# Nanobody design against an Rrf2 family transcriptional regulator

The target was an Rrf2 family transcriptional regulator from Bacillota. The site lay mainly on two helices near its C terminus and the loop between them, together with a short stretch from the middle of the chain.

Target sequence: MISTKGRYSIRILLDLAEHRNGGYIPMKEVAARQDISLKYIEKLMPALKAAGFIESVHGIGGGYRLAREPETYTLWDILLRSEGDLAPVSCLKDGAGACARAADCRTLPVWEGYYRVTREYFSGVTLADLMSLPQGDNYVI

Starting nanobody (VHH) sequence: QLQLVESGGGLVQAGGSMRLSCAASRNVKRLSTGWHRQAPGKQRELVAKIYAHHQESADSVKGRFTISRDNTKNTVYLQMNSLKVEDTAVYYCAAHRYLIASEYWGQGTQVTVSS

Predicted structure:
């Protein structure tokens, strides 16, 4: 299931992609631009770093940056690593034992289809694709 | 605009093998790319597709057909083994961009499996 963790992880990585300058970007700048608390960004960053999505440097001039080119990040991979799993039901989780009622579950093929379709969809969208979309209108009237 | 050109079709005996190629006019590593086929008098059906590191194939060809991609050549391949007369069809390469709901199709290549 996609939660705030997944949605905000995409926004953070997109922000780093859009503001790439060869250096490291301070977390407080990302927080200000995205309107996400520093405390919550700090909660998300360990998973993103462990996934190899970002690099970090401590101290003066420190911060974060993308570890790879934006076109190498699919939304599927970002969501999977930030959420832990994306299975719509527990029977589809990696390493799950047989669902207690798997043989009697008429809806399992529906969830399997949903899982494949969403995986295909999100695997076809990258950070680079999002960077090339028109930004939302800001009405200044 | 993405252009797709199929090649490699032709006549093959049942039990034989054939490899289809789909050359793309630009990089396709981020697209869902696949093969469909249409036999005479039948509707077009998905045969196999590849997206990211995932590969999916129709039940009717599982174990016999393998899809792969060479990103350095912008080319997607369909390796067809243990061919059956029922595999006779026009094979189309297709690519899909889900974010903008766009589909791209090649012109097709004929595969004929003789008994």
């Amino acid at each position: 299931m996609i939660s705030t963790k997944g949605r905000y992880s995409i926004r953070i990585l997109l922000d780093l992609a859009e503001h790439r300058n060869g250096g490291y970007i301070p977390m407080k700048e990302v927080a200000a631009r995205q309107d996400i608390s520093l405390k919550y960004i700090e909660k998300l960053m360990p998973a993103l770093k462990a996934a190899g999505f970002i690099e970090s440097v401590h101290g003066i001039g420190g911060g974060y940056r993308l570890a790879r080119e934006p076109e190498t990040y699919t939304l599927w991979d970002i969501l999977l690593r930030s959420e832990g799993d994306l299975a719509p039901v527990s029977c589809l989780k990696d390493g799950a034992g047989a669902c207690a009622r798997a043989a009697d579950c008429r809806t399992l093929p529906v969830w399997e289809g949903y899982y494949r379709v969403t995986r295909e969809y999100f695997s076809g969208v990258t950070l680079a694709d999002l960077m090339s979309l028109p930004q939302g209108d800001n009405y200044v009237i | 605009q993405l252009q797709l050109v199929e090649s490699g079709g032709g006549l093959v005996q049942a039990g034989g093998s054939m490899r289809l190629s789909c050359a793309a006019s630009r990089n396709v590593k981020r697209l869902s790319t696949g093969w469909h086929r249409q036999a005479p008098g039948k509707q077009r059906e998905l045969v196999a597709k590849i997206y990211a590191h995932h590969q999916e194939s129709a039940d009717s060809v599982k174990g016999r057909f393998t899809i792969s991609r060479d990103n350095t050549k912008n080319t997607v391949y369909l390796q067809m083994n243990s061919l059956k007369v029922e595999d006779t069809a026009v094979y189309y390469c297709a690519a899909h961009r889900y974010l903008i709901a766009s589909e791209y199709w090649g012109q097709g290549t004929q595969v004929t499996v003789s008994s």

All structures and outcomes below came from a structure prediction model rather than measurement, and real binding may differ. Numbering is sequential along each chain and follows no antibody scheme. Every change was made to the binder, and each trial was built on and compared with the best design so far, the current lead.

## CDR1 and the threonine patch

Trial 1 made the change R30Y in CDR1. R30 had no assignable contacts, because the starting design could not be placed reliably on the target. With R30Y, binding was predicted to be better, and the change was kept. Y30 lay against target E71, T72, T74 and T126, where a broad aromatic ring probably covered the threonines better than a flexible, charged arginine.

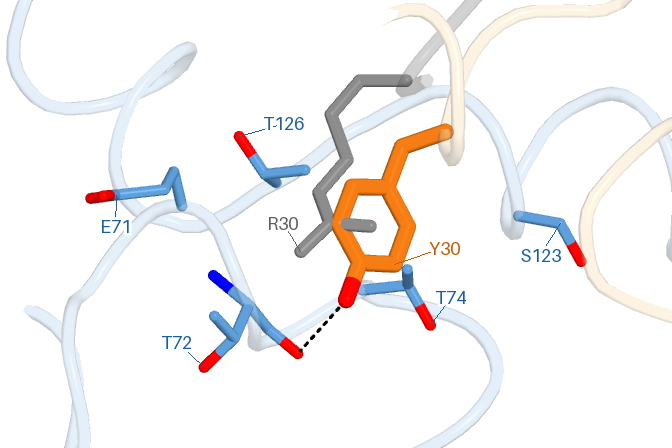
R30Y is shown near target E71, T72, T74 and T126, with the old side chain in gray, the new one in orange and target residues in blue. In every panel, a dashed line is a polar contact in that particular model; the description keeps to bonds found in a majority of the models.

Trial 2 introduced L31Y at the next position, where leucine had no consistent target contact. Given this change, the model expected improved binding, and the variant became the current lead. Y31 made no consistent contact either, but binder R97 gained a hydrogen bond to the backbone of target G124, while Y30 lost contact with target T72. Any benefit was presumably indirect.

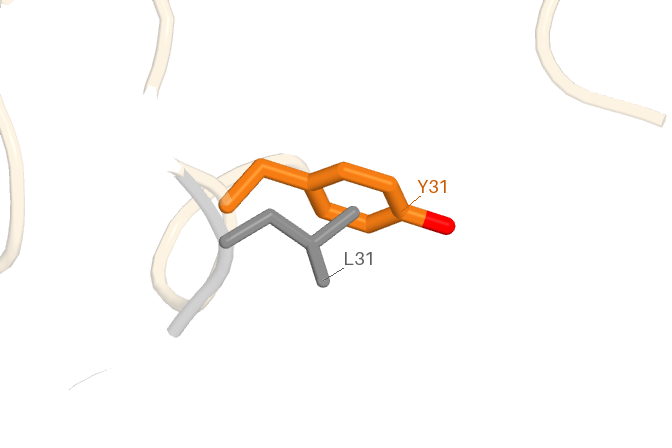
L31Y is shown with no target residue close enough to be drawn.

## The charged helix and its surroundings

Trial 3 combined Y51V, H54V and E56D in CDR2. Y51 had rested against target R119 and E120, H54 had touched R119, and E56 had formed a salt bridge with R116. With these changes made, the current lead was predicted to remain the better binder. The variant had no reliable placement. Smaller side chains may have reached the helix less well, but no single change could be blamed.

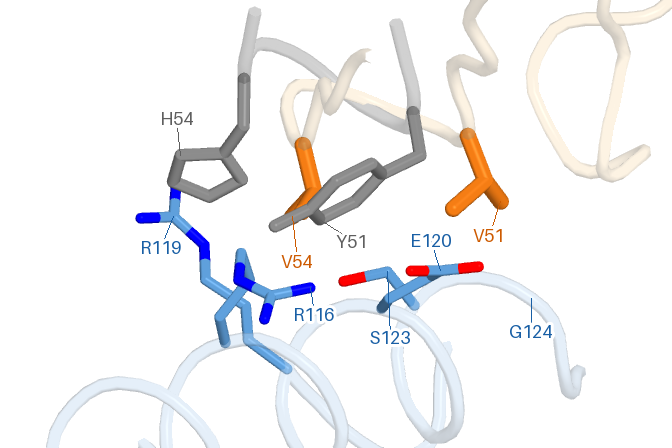
Y51V and H54V are shown beside target R116, R119, E120 and S123.

Trial 4 combined K29A, Y51V and Y98P. K29 in CDR1 had no regular partner, Y51 touched target R119 and E120, and Y98 in CDR3 lay against target E120 and Y121, hydrogen bonding to E120. The predicted outcome was a far looser binder than the current lead, and the changes were dropped. No dependable complex emerged. Proline removed a ring and a hydroxyl and may have distorted CDR3, although its effect was not isolated.

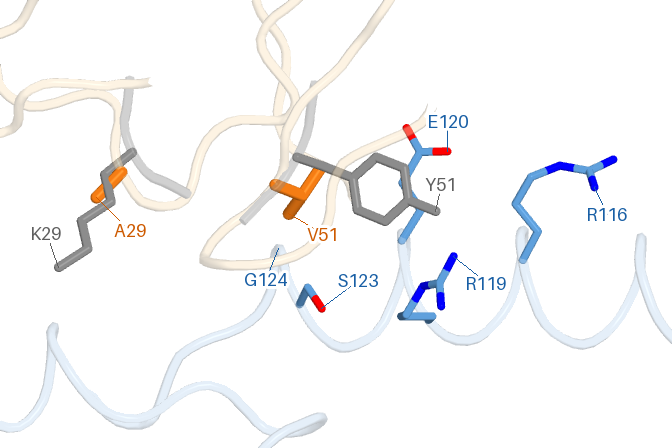
Y51V and K29A are shown with target R116, R119, E120 and G124.

Trial 5 paired H54N with R97W. H54 had touched target R119, while R97 in CDR3 had bonded to the backbone of target G124 and formed a salt bridge with D129. By prediction, the pair made the nanobody a far looser binder, so the current lead stayed. The variant's position was uncertain. Tryptophan cannot supply a positive charge to D129, a plausible cause, though H54N may have contributed.

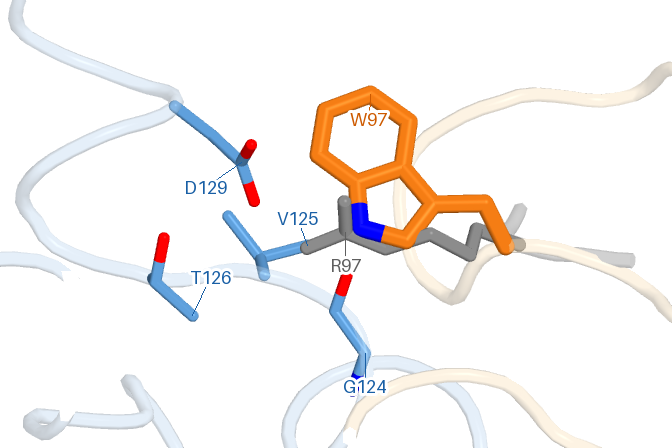
R97W, laid onto the earlier design's pose, is shown near target G124, V125, T126 and D129.

Trial 6 tested E56K alone, at the residue that formed the salt bridge with target R116. With this change, binding was expected to be much poorer, and E56 was retained. The model no longer settled on a binding mode, probably because an attraction to R116 had become a repulsion.

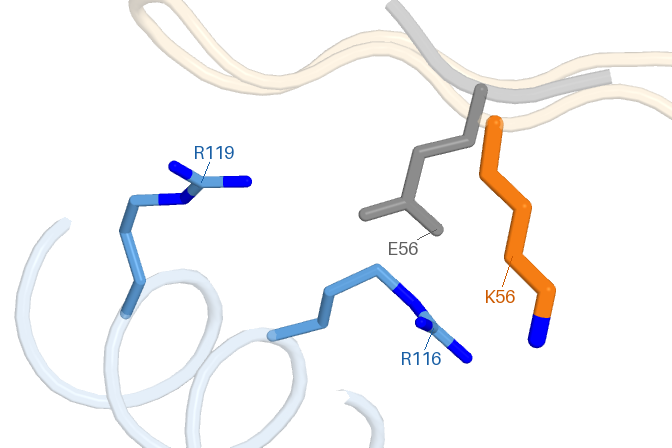
E56K, laid onto the earlier design's pose, is shown beside target R116 and R119.

Trial 7 made the change K49F in CDR2, where lysine had lain against target E120 in a salt bridge. Given K49F, the model expected greatly diminished binding, and K49 was retained. New contacts could not be assigned with confidence. Phenylalanine presumably left the E120 carboxylate beside a nonpolar ring, without its countercharge.

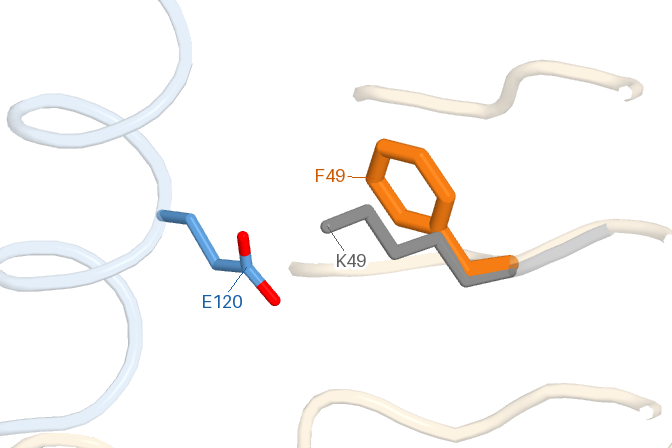
K49F, laid onto the earlier design's pose, is shown beside target E120.

Trial 8 combined Y51L, R97Y and Y98W. On the target, Y51 had contacted R119 and E120, R97 had engaged G124 and D129, and Y98 had met E120 and Y121. Against this variant, the current lead was predicted to be much the better binder, and it stayed. The variant lacked a trustworthy pose. As in trial 5, the charge at position 97 was lost, but the accompanying changes again left the cause open.

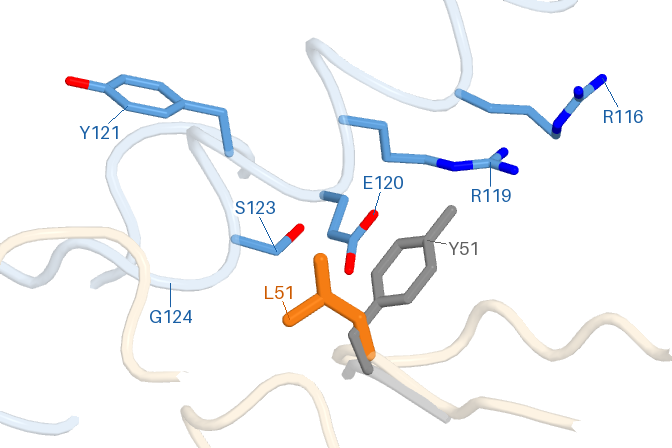
Y51L, laid onto the earlier design's pose, is shown with target R119, E120, Y121 and S123.

Trial 9 tested Y51V by itself, replacing the ring that lay against target R119 and E120. The computed outcome was a far looser binder than the current lead, and the variant was set aside. It could not be placed reliably, which suggested that, with the surrounding binder residues as they were, valine could not make up for the packing of the tyrosine.

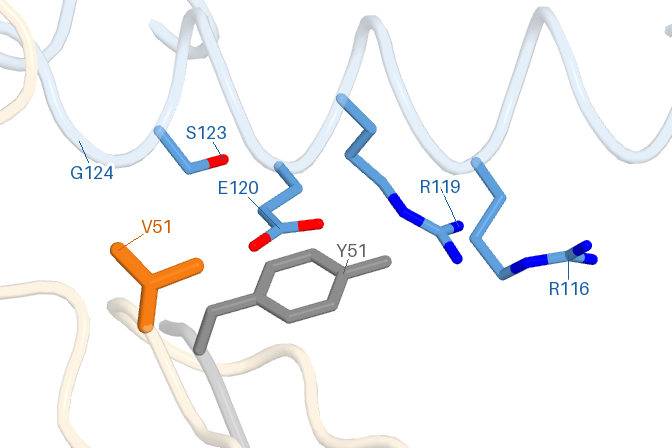
Y51V is shown beside target R116, R119, E120 and S123.

Trial 10 paired Y30N with K49R. Y30 had touched target E71, T74 and T126 and hydrogen bonded to the E71 backbone, while K49 had paired with target E120. In the model, these changes made the nanobody a looser binder than the current lead, and neither was kept. The interface was unresolved. Asparagine may have covered too little of the threonine patch, or arginine may have fitted E120 poorly despite preserving the charge.

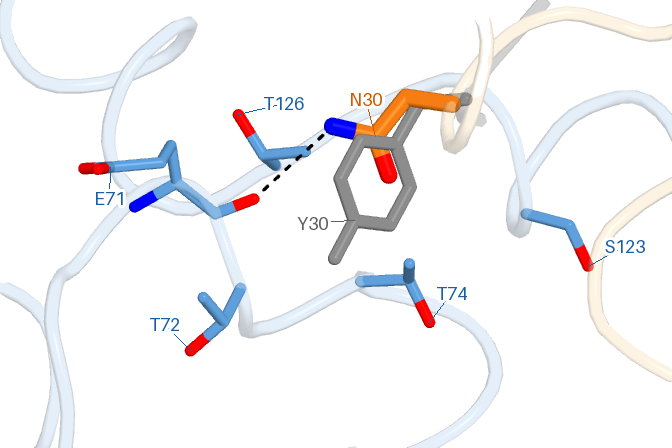
Y30N is shown near target E71, T72, T74 and T126.

## CDR3 and the surface around target D129

Trial 11 introduced R97K, at the residue that linked the backbone of target G124 and the side chain of D129. With this change, binding was predicted to be better, and it was carried forward. K97 preserved both the hydrogen bond and the salt bridge, and also packed against D129. Elsewhere, binder Y30 regained target T72, and binder E56 lost its salt bridge with target R116. Lysine probably delivered the same charge in a shape that fitted more closely.

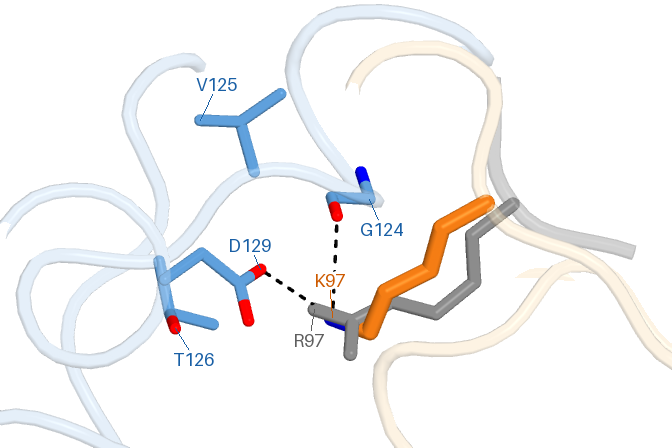
R97K is shown beside target G124, V125, T126 and D129.

Trial 12 combined H96K and I100L in CDR3. H96 had only grazed target E120, and I100 had rested on target D129. With both changes made, the current lead was outperformed in predicted binding, and the variant replaced it. K96 had no persistent contact, and L100 merely brushed target D129, S132 and L133. These contacts did not explain the gain.

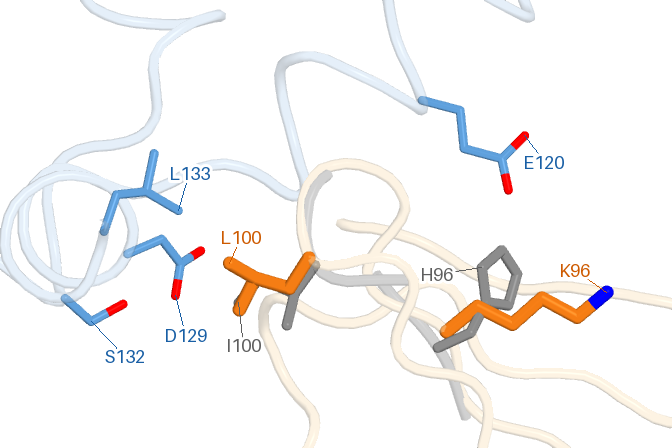
I100L and H96K are shown with target E120, D129, S132 and L133.

## The CDR1 and CDR2 surfaces

Trial 13 made the reversion Y30R, where tyrosine now lay against target T72, T74 and T126. The modelled outcome was a looser binder than the current lead, so Y30 stayed. R30 touched the same threonines and hydrogen bonded to the backbones of target E71 and T72. Binder L100 gained packing against target L133, while K97 lost its packing against target D129. The added hydrogen bonds may not have repaid the cost of ordering and partly desolvating an arginine.

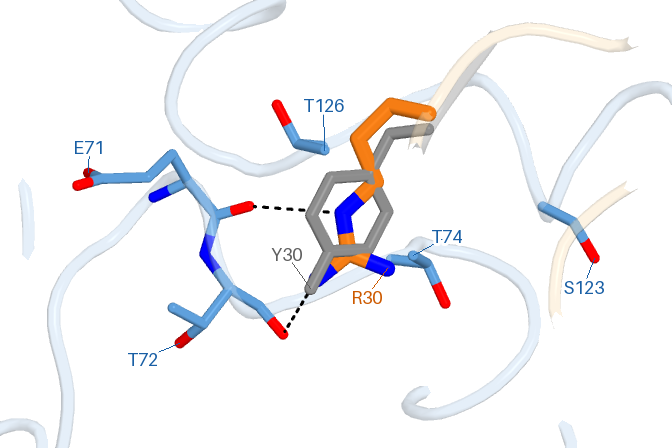
Y30R is shown near target E71, T72, T74 and T126.

Trial 14 combined S32Y in CDR1 with Y51V and H54V. S32 had touched and hydrogen bonded to target E120, Y51 had contacted target R119 and E120, and H54 had touched R119. Given these changes, the model expected improved binding, and all three were kept. Y32 lay against target Y121 and G124 and bonded to the Y121 backbone, V51 met target E120 and S123, and V54 touched R119. Binder E56 recovered its salt bridge with target R116 but came near the like charge of E120, and binder Y98 lost its contacts with E120 and Y121.

Y51V had been strongly disfavored alone, and both valines had been disfavored alongside E56D. One reading was that a smaller residue at 51 made room for the ring at 32, which supplied replacement packing, although S32Y was never tested alone.

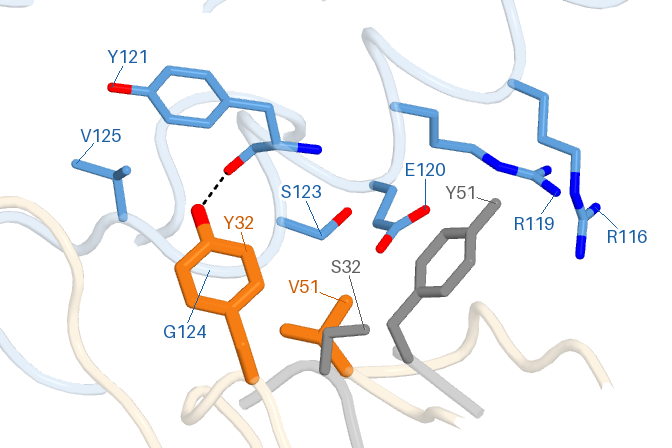
Y51V and S32Y are shown with target R119, E120, Y121, S123 and G124.

Trial 15 paired V54F with S57Y in CDR2. V54 had touched target R119, and S57 had no lasting contact. By prediction, the pair made the nanobody a looser binder than the current lead, and it was discarded. F54 reached target S123 as well as R119, while Y57 found no lasting partner. The contacts did not account for the loss.

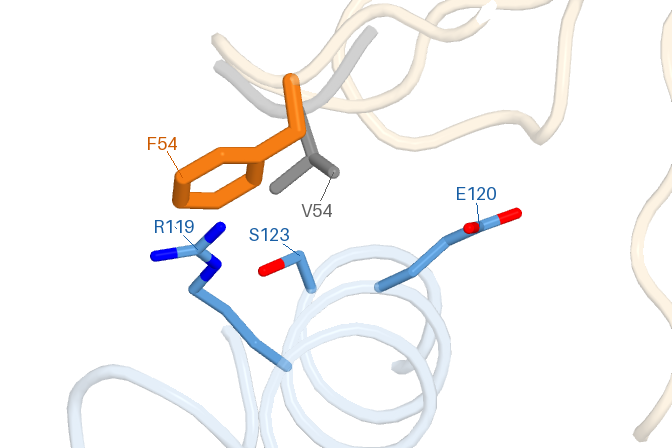
V54F is shown beside target R119, E120 and S123.

## The assembled interface

The best design overall came from trial 14 and carried R30Y, L31Y, S32Y, Y51V, H54V, H96K, R97K and I100L. It was predicted to bind far better than the start, through a confidently modelled interface.

Final sequence: QLQLVESGGGLVQAGGSMRLSCAASRNVKYYYTGWHRQAPGKQRELVAKIVAHVQESADSVKGRFTISRDNTKNTVYLQMNSLKVEDTAVYYCAAKKYLLASEYWGQGTQVTVSS

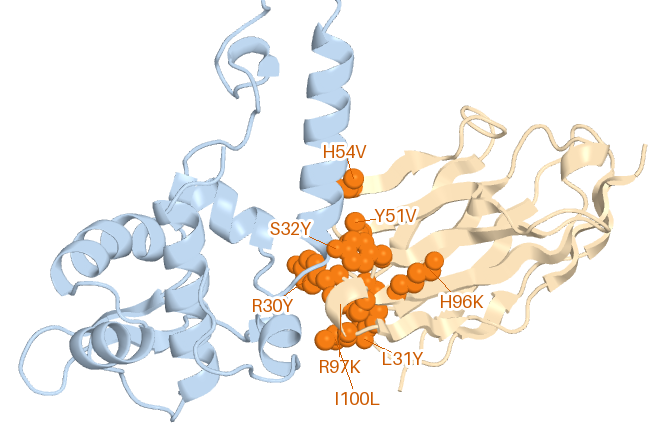
The whole final complex is shown with the target in pale blue, the binder in pale orange and side chains that differ from the start as orange spheres.

The predictions favored two tyrosine contacts from CDR1: Y30 over target T72, T74 and T126, and Y32 against target Y121 and G124. They also favored three complementary charges, with binder K49 facing target E120, binder E56 facing target R116, and binder K97, preferred over arginine, reaching target D129 and the G124 backbone. Aliphatic side chains completed the interface, with V51 and V54 along target R119, E120 and S123, and L99 and L100 around target L133.

The predictions argued against removing the charge at binder position 49, reversing it at 56 or restoring arginine at 30. Aromatic residues at 54 and 97 also appeared unfavorable, though they were tried only alongside other changes. Valine at 51 was favored only in the company of Y32 and V54, so those three positions are best considered together.